# Nanobody substitutions against a Flavobacterium nucleotidyltransferase

The target is a nucleotidyltransferase family protein from an unclassified Flavobacterium.

Target sequence: MSSFGLSSNYITKINSVFHQYFNIDEVIIFGSRAKGNYRDNSDIDLAIKGKLIDLSTLQQIENKLEELYIPNFIDLIIFDKIENPHLVNHINRVGKQFYKKGKSY

Starting nanobody: QVQLVESGGGLVQPGGSLRLSCVASGFAVNSHYMNWFRQAPGKEREFVAGVIWRYGVFYYADSVKGRFTVSRDDAKNTVYLQMNSLKPEDTGVYYCKRRLSDSGFPLWGQGTQVTVSS

A model of the two together, with the target as the first chain:
């Protein structure tokens, strides 16, 4: 039982991608890994917070994450583009910090 | 074995419509992030649409927003791309993609050709 049921190596690899993007302020993990009821193969559900995060940036991040060869499915959501306010509230209430700009990982 | 197979491409006049199908084998489409991409001759693949069904999150490229719609049929394990008001700029090979594969590589279909020409 480590951070969200993920090896520190996987967490470091994923965060190295986010670190490349100056306008990403924070990434929040939610879903089963934030709640603690995950399985080893559970998805990694991530919400990206930052300034002017657009679809082009999302696609670049997705391509870089695919190159890490992490077998878990990684769901990326741009927090500011979520249309359902109940999903936003859910992420704010149960989400946990996965990445913070300026923090060492 | 897991795979994605696209179909439904063809030749269509500007203003016409096509519906592309992406049939998945070896996994359920409704539990994954599914994308559509396209590639025109001499250009890089570009994002068209993406969906995370579990959260009801849909993304469309600005160039197709309002004209293209993603849907699914769970009984057929199939993702659809409905393309309306087609333009010559929509010409290209359309690929269905699942983000993560069991081998750690993205899973791509082989593509289906869409040609919009008078």
């Amino acid at each position: 039982m480590s951070s969200f049921g993920l090896s520190s190596n996987y967490i470091t690899k994923i965060n190295s991608v986010f670190h490349q993007y100056f306008n990403i302020d924070e990434v929040i993990i939610f879903g089963s890994r934030a709640k603690g009821n995950y399985r080893d193969n559970s998805d990694i559900d991530l919400a990206i917070k930052g300034k002017l995060i657009d679809l082009s940036t999302l696609q670049q991040i997705e391509n870089k994450l695919e190159e890490l060869y992490i077998p878990n499915f990684i769901d990326l959501i741009i927090f500011d583009k979520i249309e359902n306010p109940h999903l936003v509230n859910h992420i704010n209430r149960v989400g946990k910090q996965f990445y913070k700009k300026g923090k060492s990982y | 074995q897991v795979q994605l197979v696209e179909s439904g491409g063809g030749l269509v006049q500007p203003g016409g419509s096509l519906r592309l199908s992406c049939v998945a084998s070896g996994f359920a489409v409704n539990s994954h992030y599914m994308n559509w991409f396209r590639q025109a001759p001499g250009k890089e693949r570009e994002f068209v649409a993406g969906v995370i069904w579990r959260y009801g999150v849909f993304y469309y490229a600005d160039s197709v927003k309002g004209r293209f719609t993603v849907s699914r049929d769970d009984a057929k394990n199939t993702v659809y791309l409905q393309m309306n008001s087609l333009k010559p700029e929509d010409t290209g090979v359309y690929y269905c993609k699942r983000r993560l594969s069991d081998s750690g590589f993205p899973l791509w279909g082989q593509g289906t050709q869409v040609t919009v020409s008078s």

Every structure and outcome here reflects a computational model's view of the interface, and none is measured in a lab.

1. In the starting nanobody, the first baseline, Y59 rests on target L55 and L58 and hydrogen-bonds to the I78 backbone. Binder R99 forms salt bridges with target E62 and E66, while F105 has no stable partner. What does Y59F + R99D + F105L do? Predicted affinity decreases, and the model cannot place the binder reliably. An aspartate facing two glutamates is a plausible cause, as is the missing tyrosine hydroxyl, but this design cannot separate them.

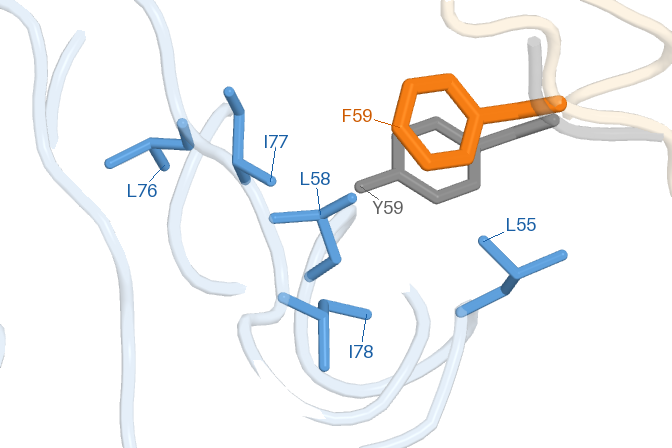
Y59F is overlaid on the baseline pose near target L55, L58 and I78, with the old side chain gray, the new one orange and target residues blue. Dashes in these pictures mark polar contacts in a single prediction; the text counts only contacts that most of the models share.

2. Binder Y55 lies against target F30 and L87 and hydrogen-bonds to D45. Binder L100 touches target F73, and S101 grazes target P71. How does Y55R + L100F + S101H fare? It is predicted to bind worse, and no dependable pose emerges. Arginine could in principle pair with D45, but may replace the ring's packing poorly.

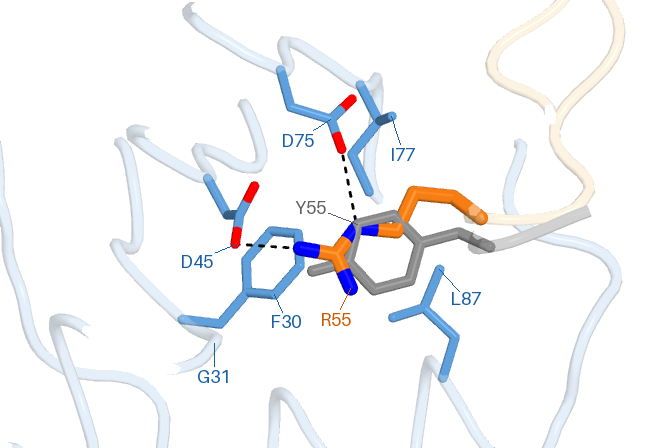
Y55R is shown among target F30, D45, D75 and L87.

3. What follows from V57T + G104Y + F105L, given that V57 sits on target I77, G104 skims target E66 and Y69, and F105 makes no lasting contact? Computed binding goes down, leaving the binder's position uncertain. Threonine's hydroxyl may suit the nonpolar I77 poorly, or tyrosine may crowd the CDR3 loop.

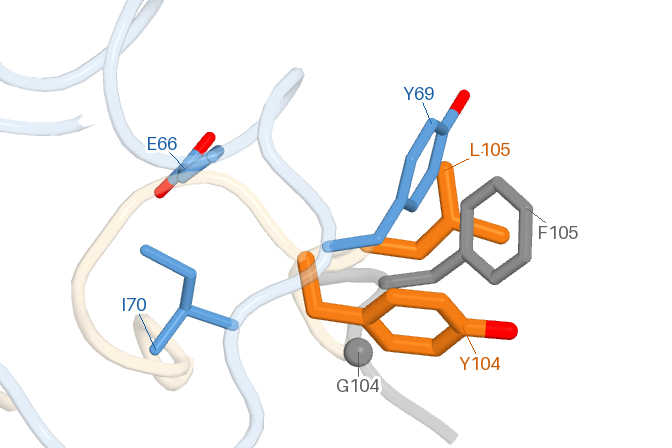
G104Y + F105L is overlaid on the baseline pose beside target E66, Y69 and I70.

4. In CDR3, S103 has no regular partner and P106 leans on target E66. What is the effect of S103G + P106V? Predicted affinity increases, and this design becomes the baseline. G103 just reaches target Y69 and P71, V106 only brushes E66, and binder Y33 loses its packing against target E62. These contacts do not explain the gain; a freer loop is one possibility.

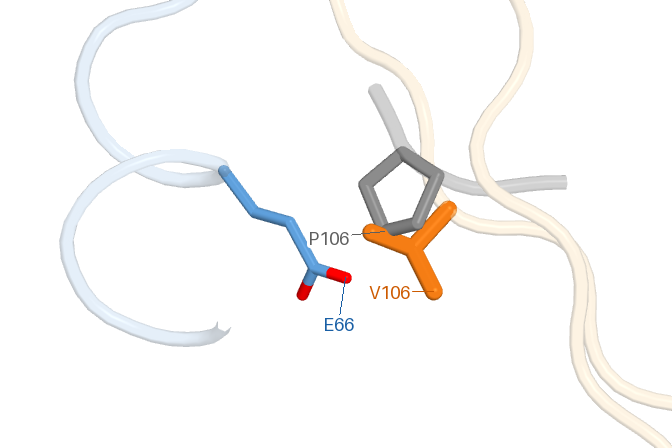
P106V appears next to target E66.

5. In CDR2, R54 forms salt bridges with target D43, D45 and D75, while F58 has no consistent contact. Where does R54K + F58R leave the design? Computed binding is about unchanged, so the baseline stays. K54 keeps the same bridges, R58 finds no partner, and binder R98 now touches target F73. Either positive side chain seems to suit this acidic patch.

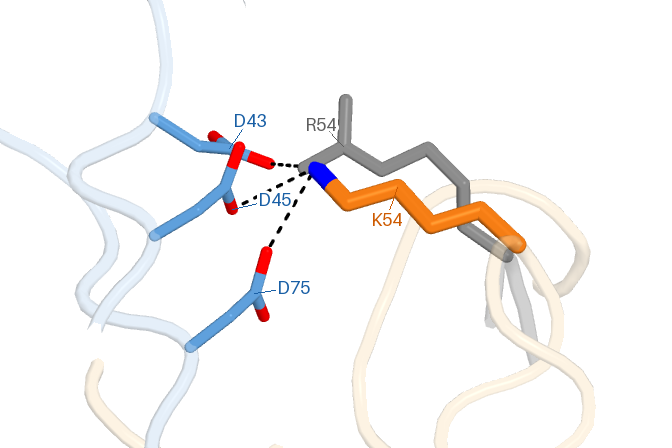
R54K is shown with target D43, D45 and D75.

6. Y33 in CDR1 only grazes target E62, I74 and D75. In CDR3, D102 brushes target P71, and G104 brushes target E66 and Y69. What happens with Y33N + D102P + G104M? Predicted affinity increases greatly, making this the baseline. N33 hydrogen-bonds to D75, P102 settles against target P71, N72 and F73, and M104 meets Y69. Binder N35 and R99 also gain hydrogen bonds to target E62 and the L76 backbone, respectively. A smaller residue at 33 and a stiffer loop may allow a closer fit, though no single substitution can take the credit.

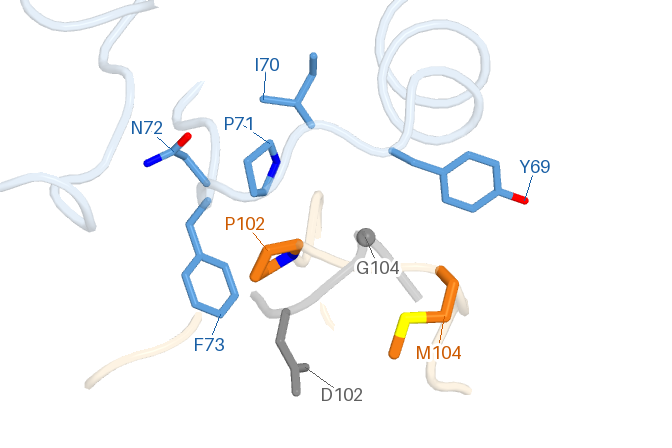
D102P + G104M is shown near target Y69, P71, N72 and F73, with the old binder overlaid on the new pose.

7. Binder Y55 and Y59 both combine ring packing with a hydrogen bond, to target D45 and the I78 backbone respectively, while S101 skims target E66 and F73. How does Y55T + Y59N + S101K compare? By the model, it is far less likely to bind, and it has no reliable pose. The short polar side chains probably cannot fill the space the tyrosines occupy.

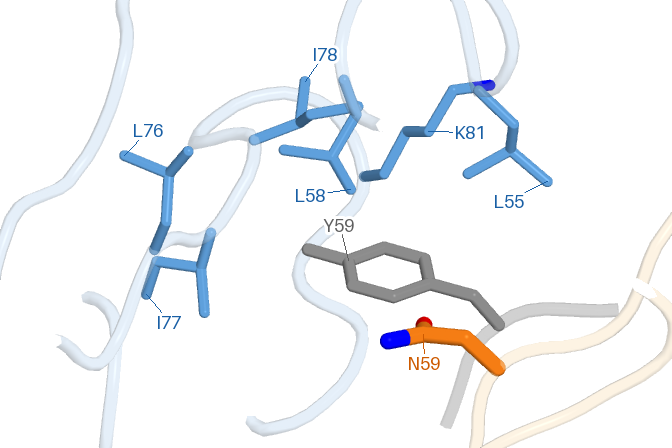
Y59N is overlaid on the baseline pose near target L55, L58, I78 and K81.

8. Binder K97 pairs with target E66. Binder L100 now nestles among target E62, L65, I74 and L76, its backbone bonded to E66. What does K97Y + L100Y do? It is predicted to weaken binding greatly. Y97 scarcely reaches E66, and Y100 lies against E66 and target Y69 instead. Binder H32, N35 and I52 also lose contacts. Tyrosine may be too large for the leucine's niche, and the lost K97 salt bridge could add to the cost.

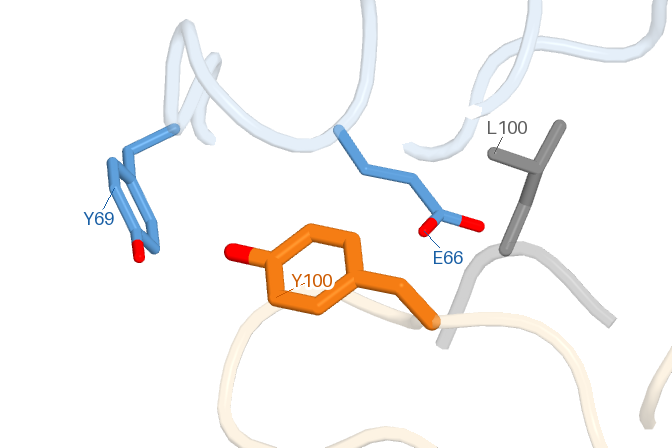
L100Y is shown by target E66 and Y69, with the old binder overlaid on the new pose.

9. With binder L100 in that niche and P102 against target P71, N72 and F73, what comes of L100V + P102M? Computed binding goes down. V100 makes only glancing contacts, and M102 keeps just F73. Valine may be too short to reach target L65, while methionine seems to follow the target loop less closely than proline does.

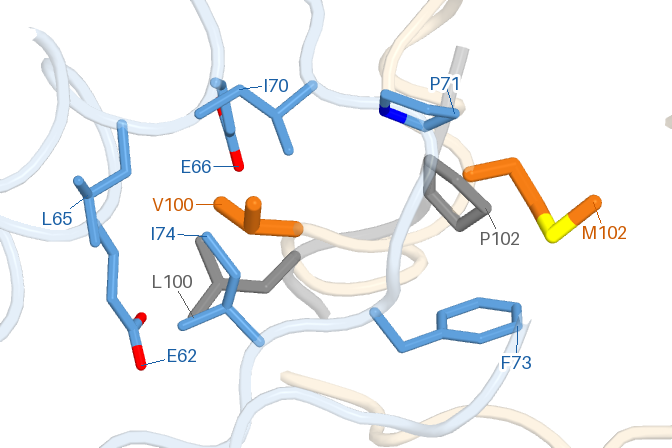
L100V + P102M appears with target E62, L65, P71, F73 and I74.

10. Binder R99 pairs with target E62 and bonds to the L76 backbone. Beside it, L100 reaches target L65 and I74, while Y55 covers target F30 and L87. How does Y55P + R99T + L100V turn out? Predicted affinity decreases sharply, and the model settles on no clear arrangement. Removing a ring, a charge and some nonpolar reach together probably leaves too little to hold the binder.

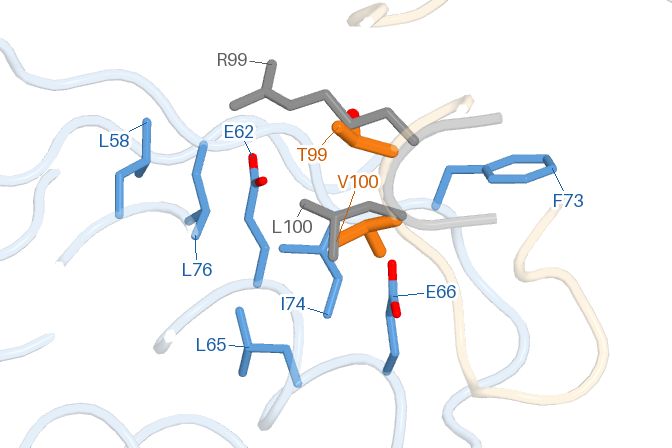
R99T + L100V is shown near target E62, L65, I74 and L76.

11. What about R99E + P102I, which replaces the arginine paired with target E62 and the proline resting on target P71, N72 and F73? The design is predicted to bind much worse and cannot be positioned with confidence. As with R99D, repulsion from target E62 and E66 is a likely contributor, although neither acidic substitution is tested alone.

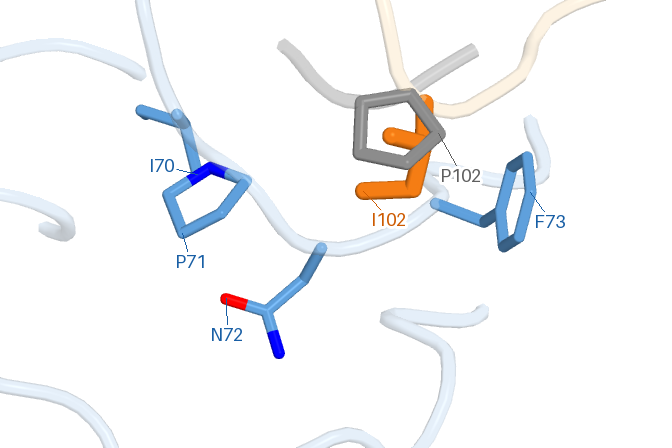
P102I appears beside target I70, P71, N72 and F73.

12. Binder Y55 touches target F30, D75 and L87 and hydrogen-bonds to D45, while L100 contacts target E62, L65, I74 and L76. What does Y55F + L100V change? The pair is predicted to weaken binding. F55 retains most of the ring packing but loses the D45 bond and D75 contact, and V100 lets go of L65 and L76. Either the missing hydroxyl or the shorter side chain could be responsible.

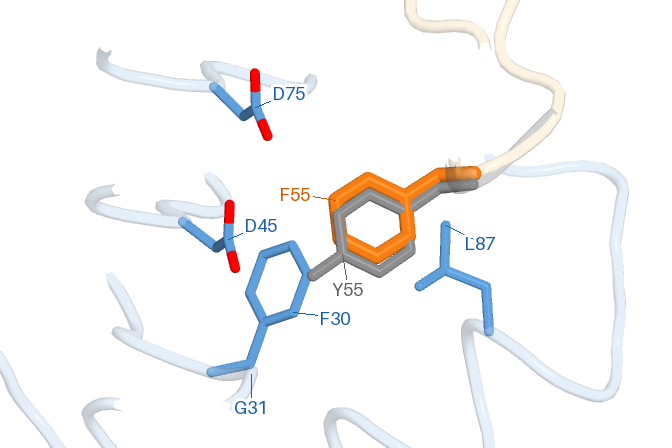
Y55F is shown among target F30, D45, D75 and L87.

13. Binder I52 lies on target D75 and I77, S101 brushes target E66 and F73, and P102 follows target P71 through F73. How does I52M + S101A + P102V fare? Computed binding falls steeply. M52 adds contact with target L76 and A101 remains peripheral, but V102 holds only F73, and binder N35 loses its bond to target E62. The proline's fit may again be part of the explanation.

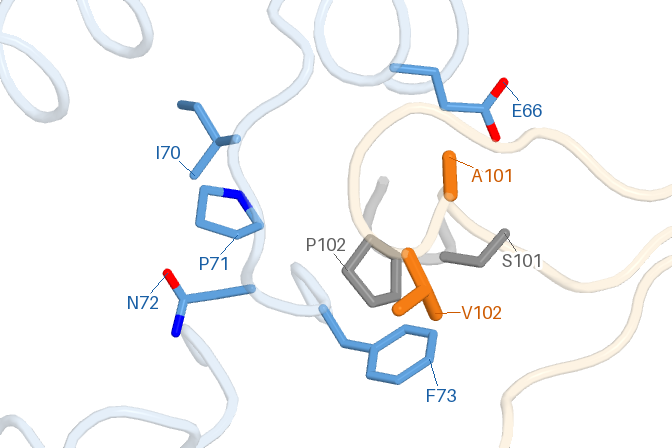
S101A + P102V appears with target E66, P71, N72 and F73.

14. Binder I52 touches target D75 and I77, Y55 sits by target F30 and L87 while bonding to D45, and M104 rests on target Y69. What results from I52V + Y55W + M104G? This design is predicted to bind better and becomes the baseline. W55 keeps the tyrosine's contacts, extends to target G31 and H90, and hydrogen-bonds to both D45 and D75. V52 keeps its partners, and binder Y59 gains I77, though G104 only skims Y69 and binder R54 loses its D75 bridge. The broad indole ring, which still offers a hydrogen-bond donor, plausibly helps, but its effect is not isolated.

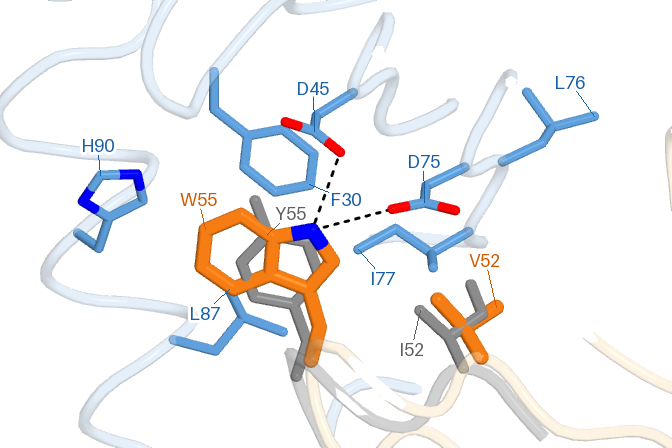
I52V + Y55W is shown with target F30, D45, D75, I77, L87 and H90.

15. Binder W55 spans that patch from target F30 to H90, R99 pairs with target E62, and L100 touches target E62, L65 and I74. What is the effect of W55L + R99V + L100V? Predicted affinity decreases. Binder L55 touches only target F30 and I77, V99 cannot form the salt bridge, and V100 shifts to target E66. New polar contacts from binder R54 and K97 apparently do not make up the difference.

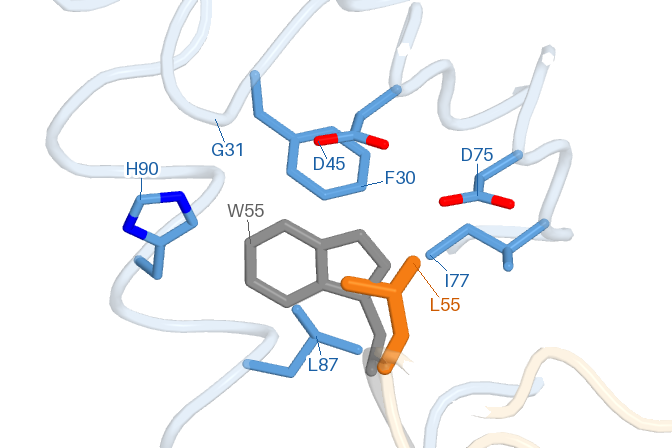
W55L appears among target F30, D45, D75, I77, L87 and H90.

16. Binder Y59 lies against target L55, L58, I77 and K81 and bonds to the I78 backbone. Binder L100 reaches target L65 and I74, and G104 grazes target E66 and Y69. Where does Y59L + L100Y + G104W lead? The model finds it much less likely to bind. L59 keeps only target L55 and K81, Y100 again moves to E66 and Y69, and W104 has no lasting contact. Hydrogen bonds from binder N35, W55 and R99 are lost or rearranged, suggesting a wider disturbance of the fit.

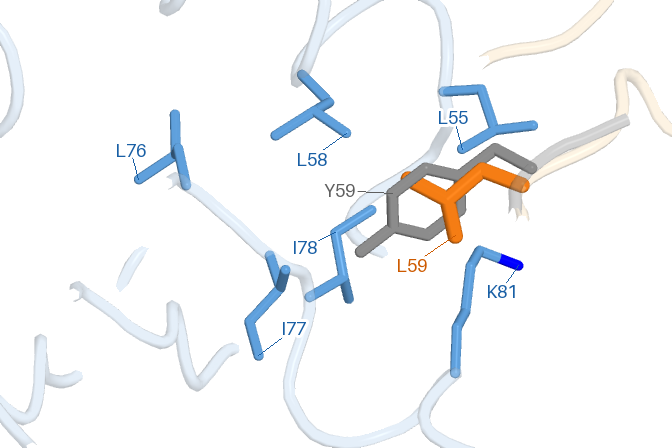
Y59L is shown near target L55, L58, I77, I78 and K81.

17. Binder N33 hydrogen-bonds to target D75, V52 sits on target D75 and I77, and L100 occupies its niche by target L65. What does N33M + V52E + L100Q do? Computed binding drops greatly. M33 loses the bond, E52 brings a negative charge close to D75, and Q100 turns to target E66. Binder W55 also loses D75, and N35 loses target E62. Charge repulsion and the vacated niche probably both contribute.

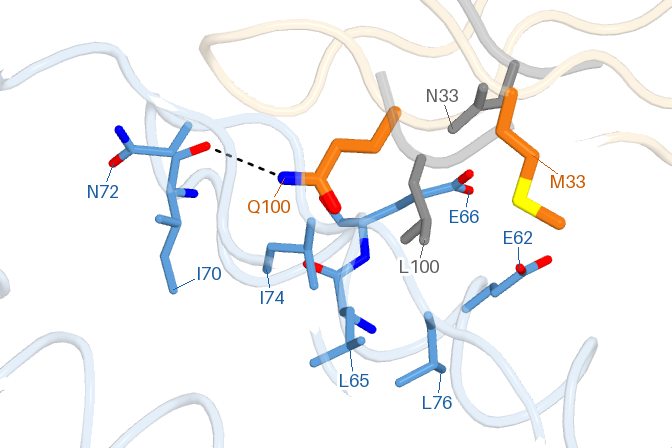
N33M + L100Q appears with target E62, L65, E66, I74 and L76.

18. How does N33Q + L100G + G104S compare, given that N33 bonds to target D75, L100 contacts target L65 and I74, and G104 skims target Y69? It is predicted to bind far worse. Q33 moves to target F73, G100 keeps only its backbone bond to target E66, and S104 has no stable partner. Binder H32, N35 and F37 lose contacts, though R99 gains some. Glutamine may be too long for the asparagine's role, and glycine offers nothing to fill the niche.

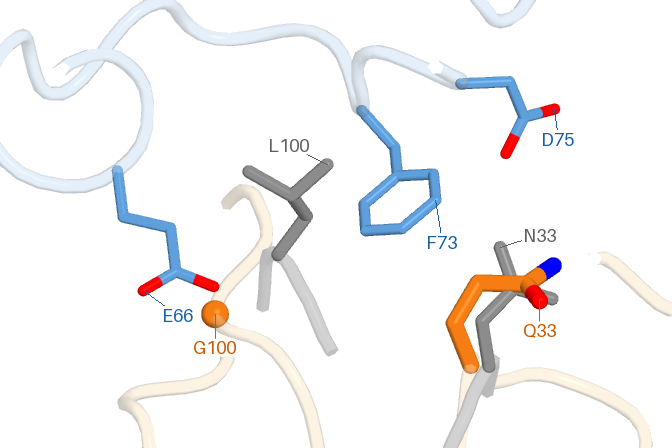
N33Q + L100G is shown by target E66, F73 and D75, with the old binder overlaid on the new pose.

19. Binder S31 just reaches target F73, and R54 now forms a salt bridge with target D43 alone. What happens with S31D + R54K? Predicted affinity stays about level, and the baseline is kept. D31 remains at the edge of F73, while K54 pairs with target D43 and D45. Lysine again appears to be an adequate stand-in for arginine.

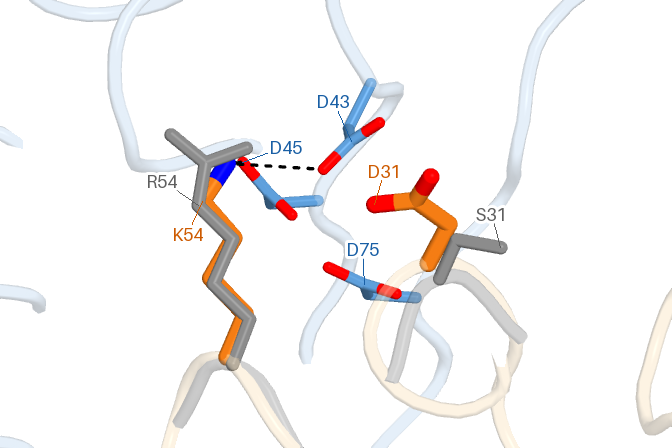
S31D + R54K is shown with target D43, D45 and D75.

The best overall is design 14, which carries Y33N + I52V + Y55W + D102P + S103G + P106V relative to the start. It is predicted to bind far better than the starting nanobody, and the model is confident about its interface.

Final sequence: QVQLVESGGGLVQPGGSLRLSCVASGFAVNSHNMNWFRQAPGKEREFVAGVVWRWGVFYYADSVKGRFTVSRDDAKNTVYLQMNSLKPEDTGVYYCKRRLSPGGFVLWGQGTQVTVSS

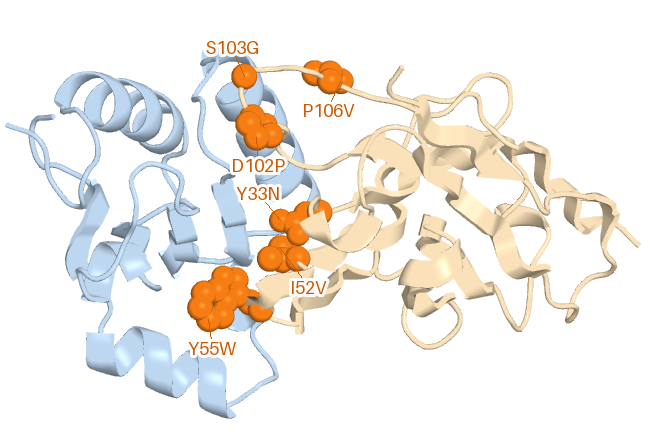
The whole final complex shows the target in pale blue and the binder in pale orange, with side chains that differ from the start as orange spheres.

The predictions favor a binder that meets this target's acidic residues with positive charges and hydrogen-bond donors, and fits closely against the nonpolar patches between them. Because the substitutions come in groups, each position's preference is an inference.

In CDR1 and CDR2, the favored residues are asparagine at 33 and 35 for target D75 and E62, valine or isoleucine at 52 against target I77, and arginine or lysine at 54 near target D43. Binder position 55 suits an aromatic donor, tryptophan in the best design, that covers target F30 and L87 while bonding to D45. Tyrosine at 59 similarly combines packing with a bond to the target I78 backbone.

In CDR3, the predictions favor K97 and R99 opposite target E66 and E62, leucine at 100 against target L65 and I74, and proline at 102 along target P71 through F73. Position 104 can remain glycine. They argue against acidic residues at binder 52 or 99, losing the ring or donor at 55 or 59, longer side chains at 33, replacing P102, and exchanging L100 for something shorter, aromatic or polar.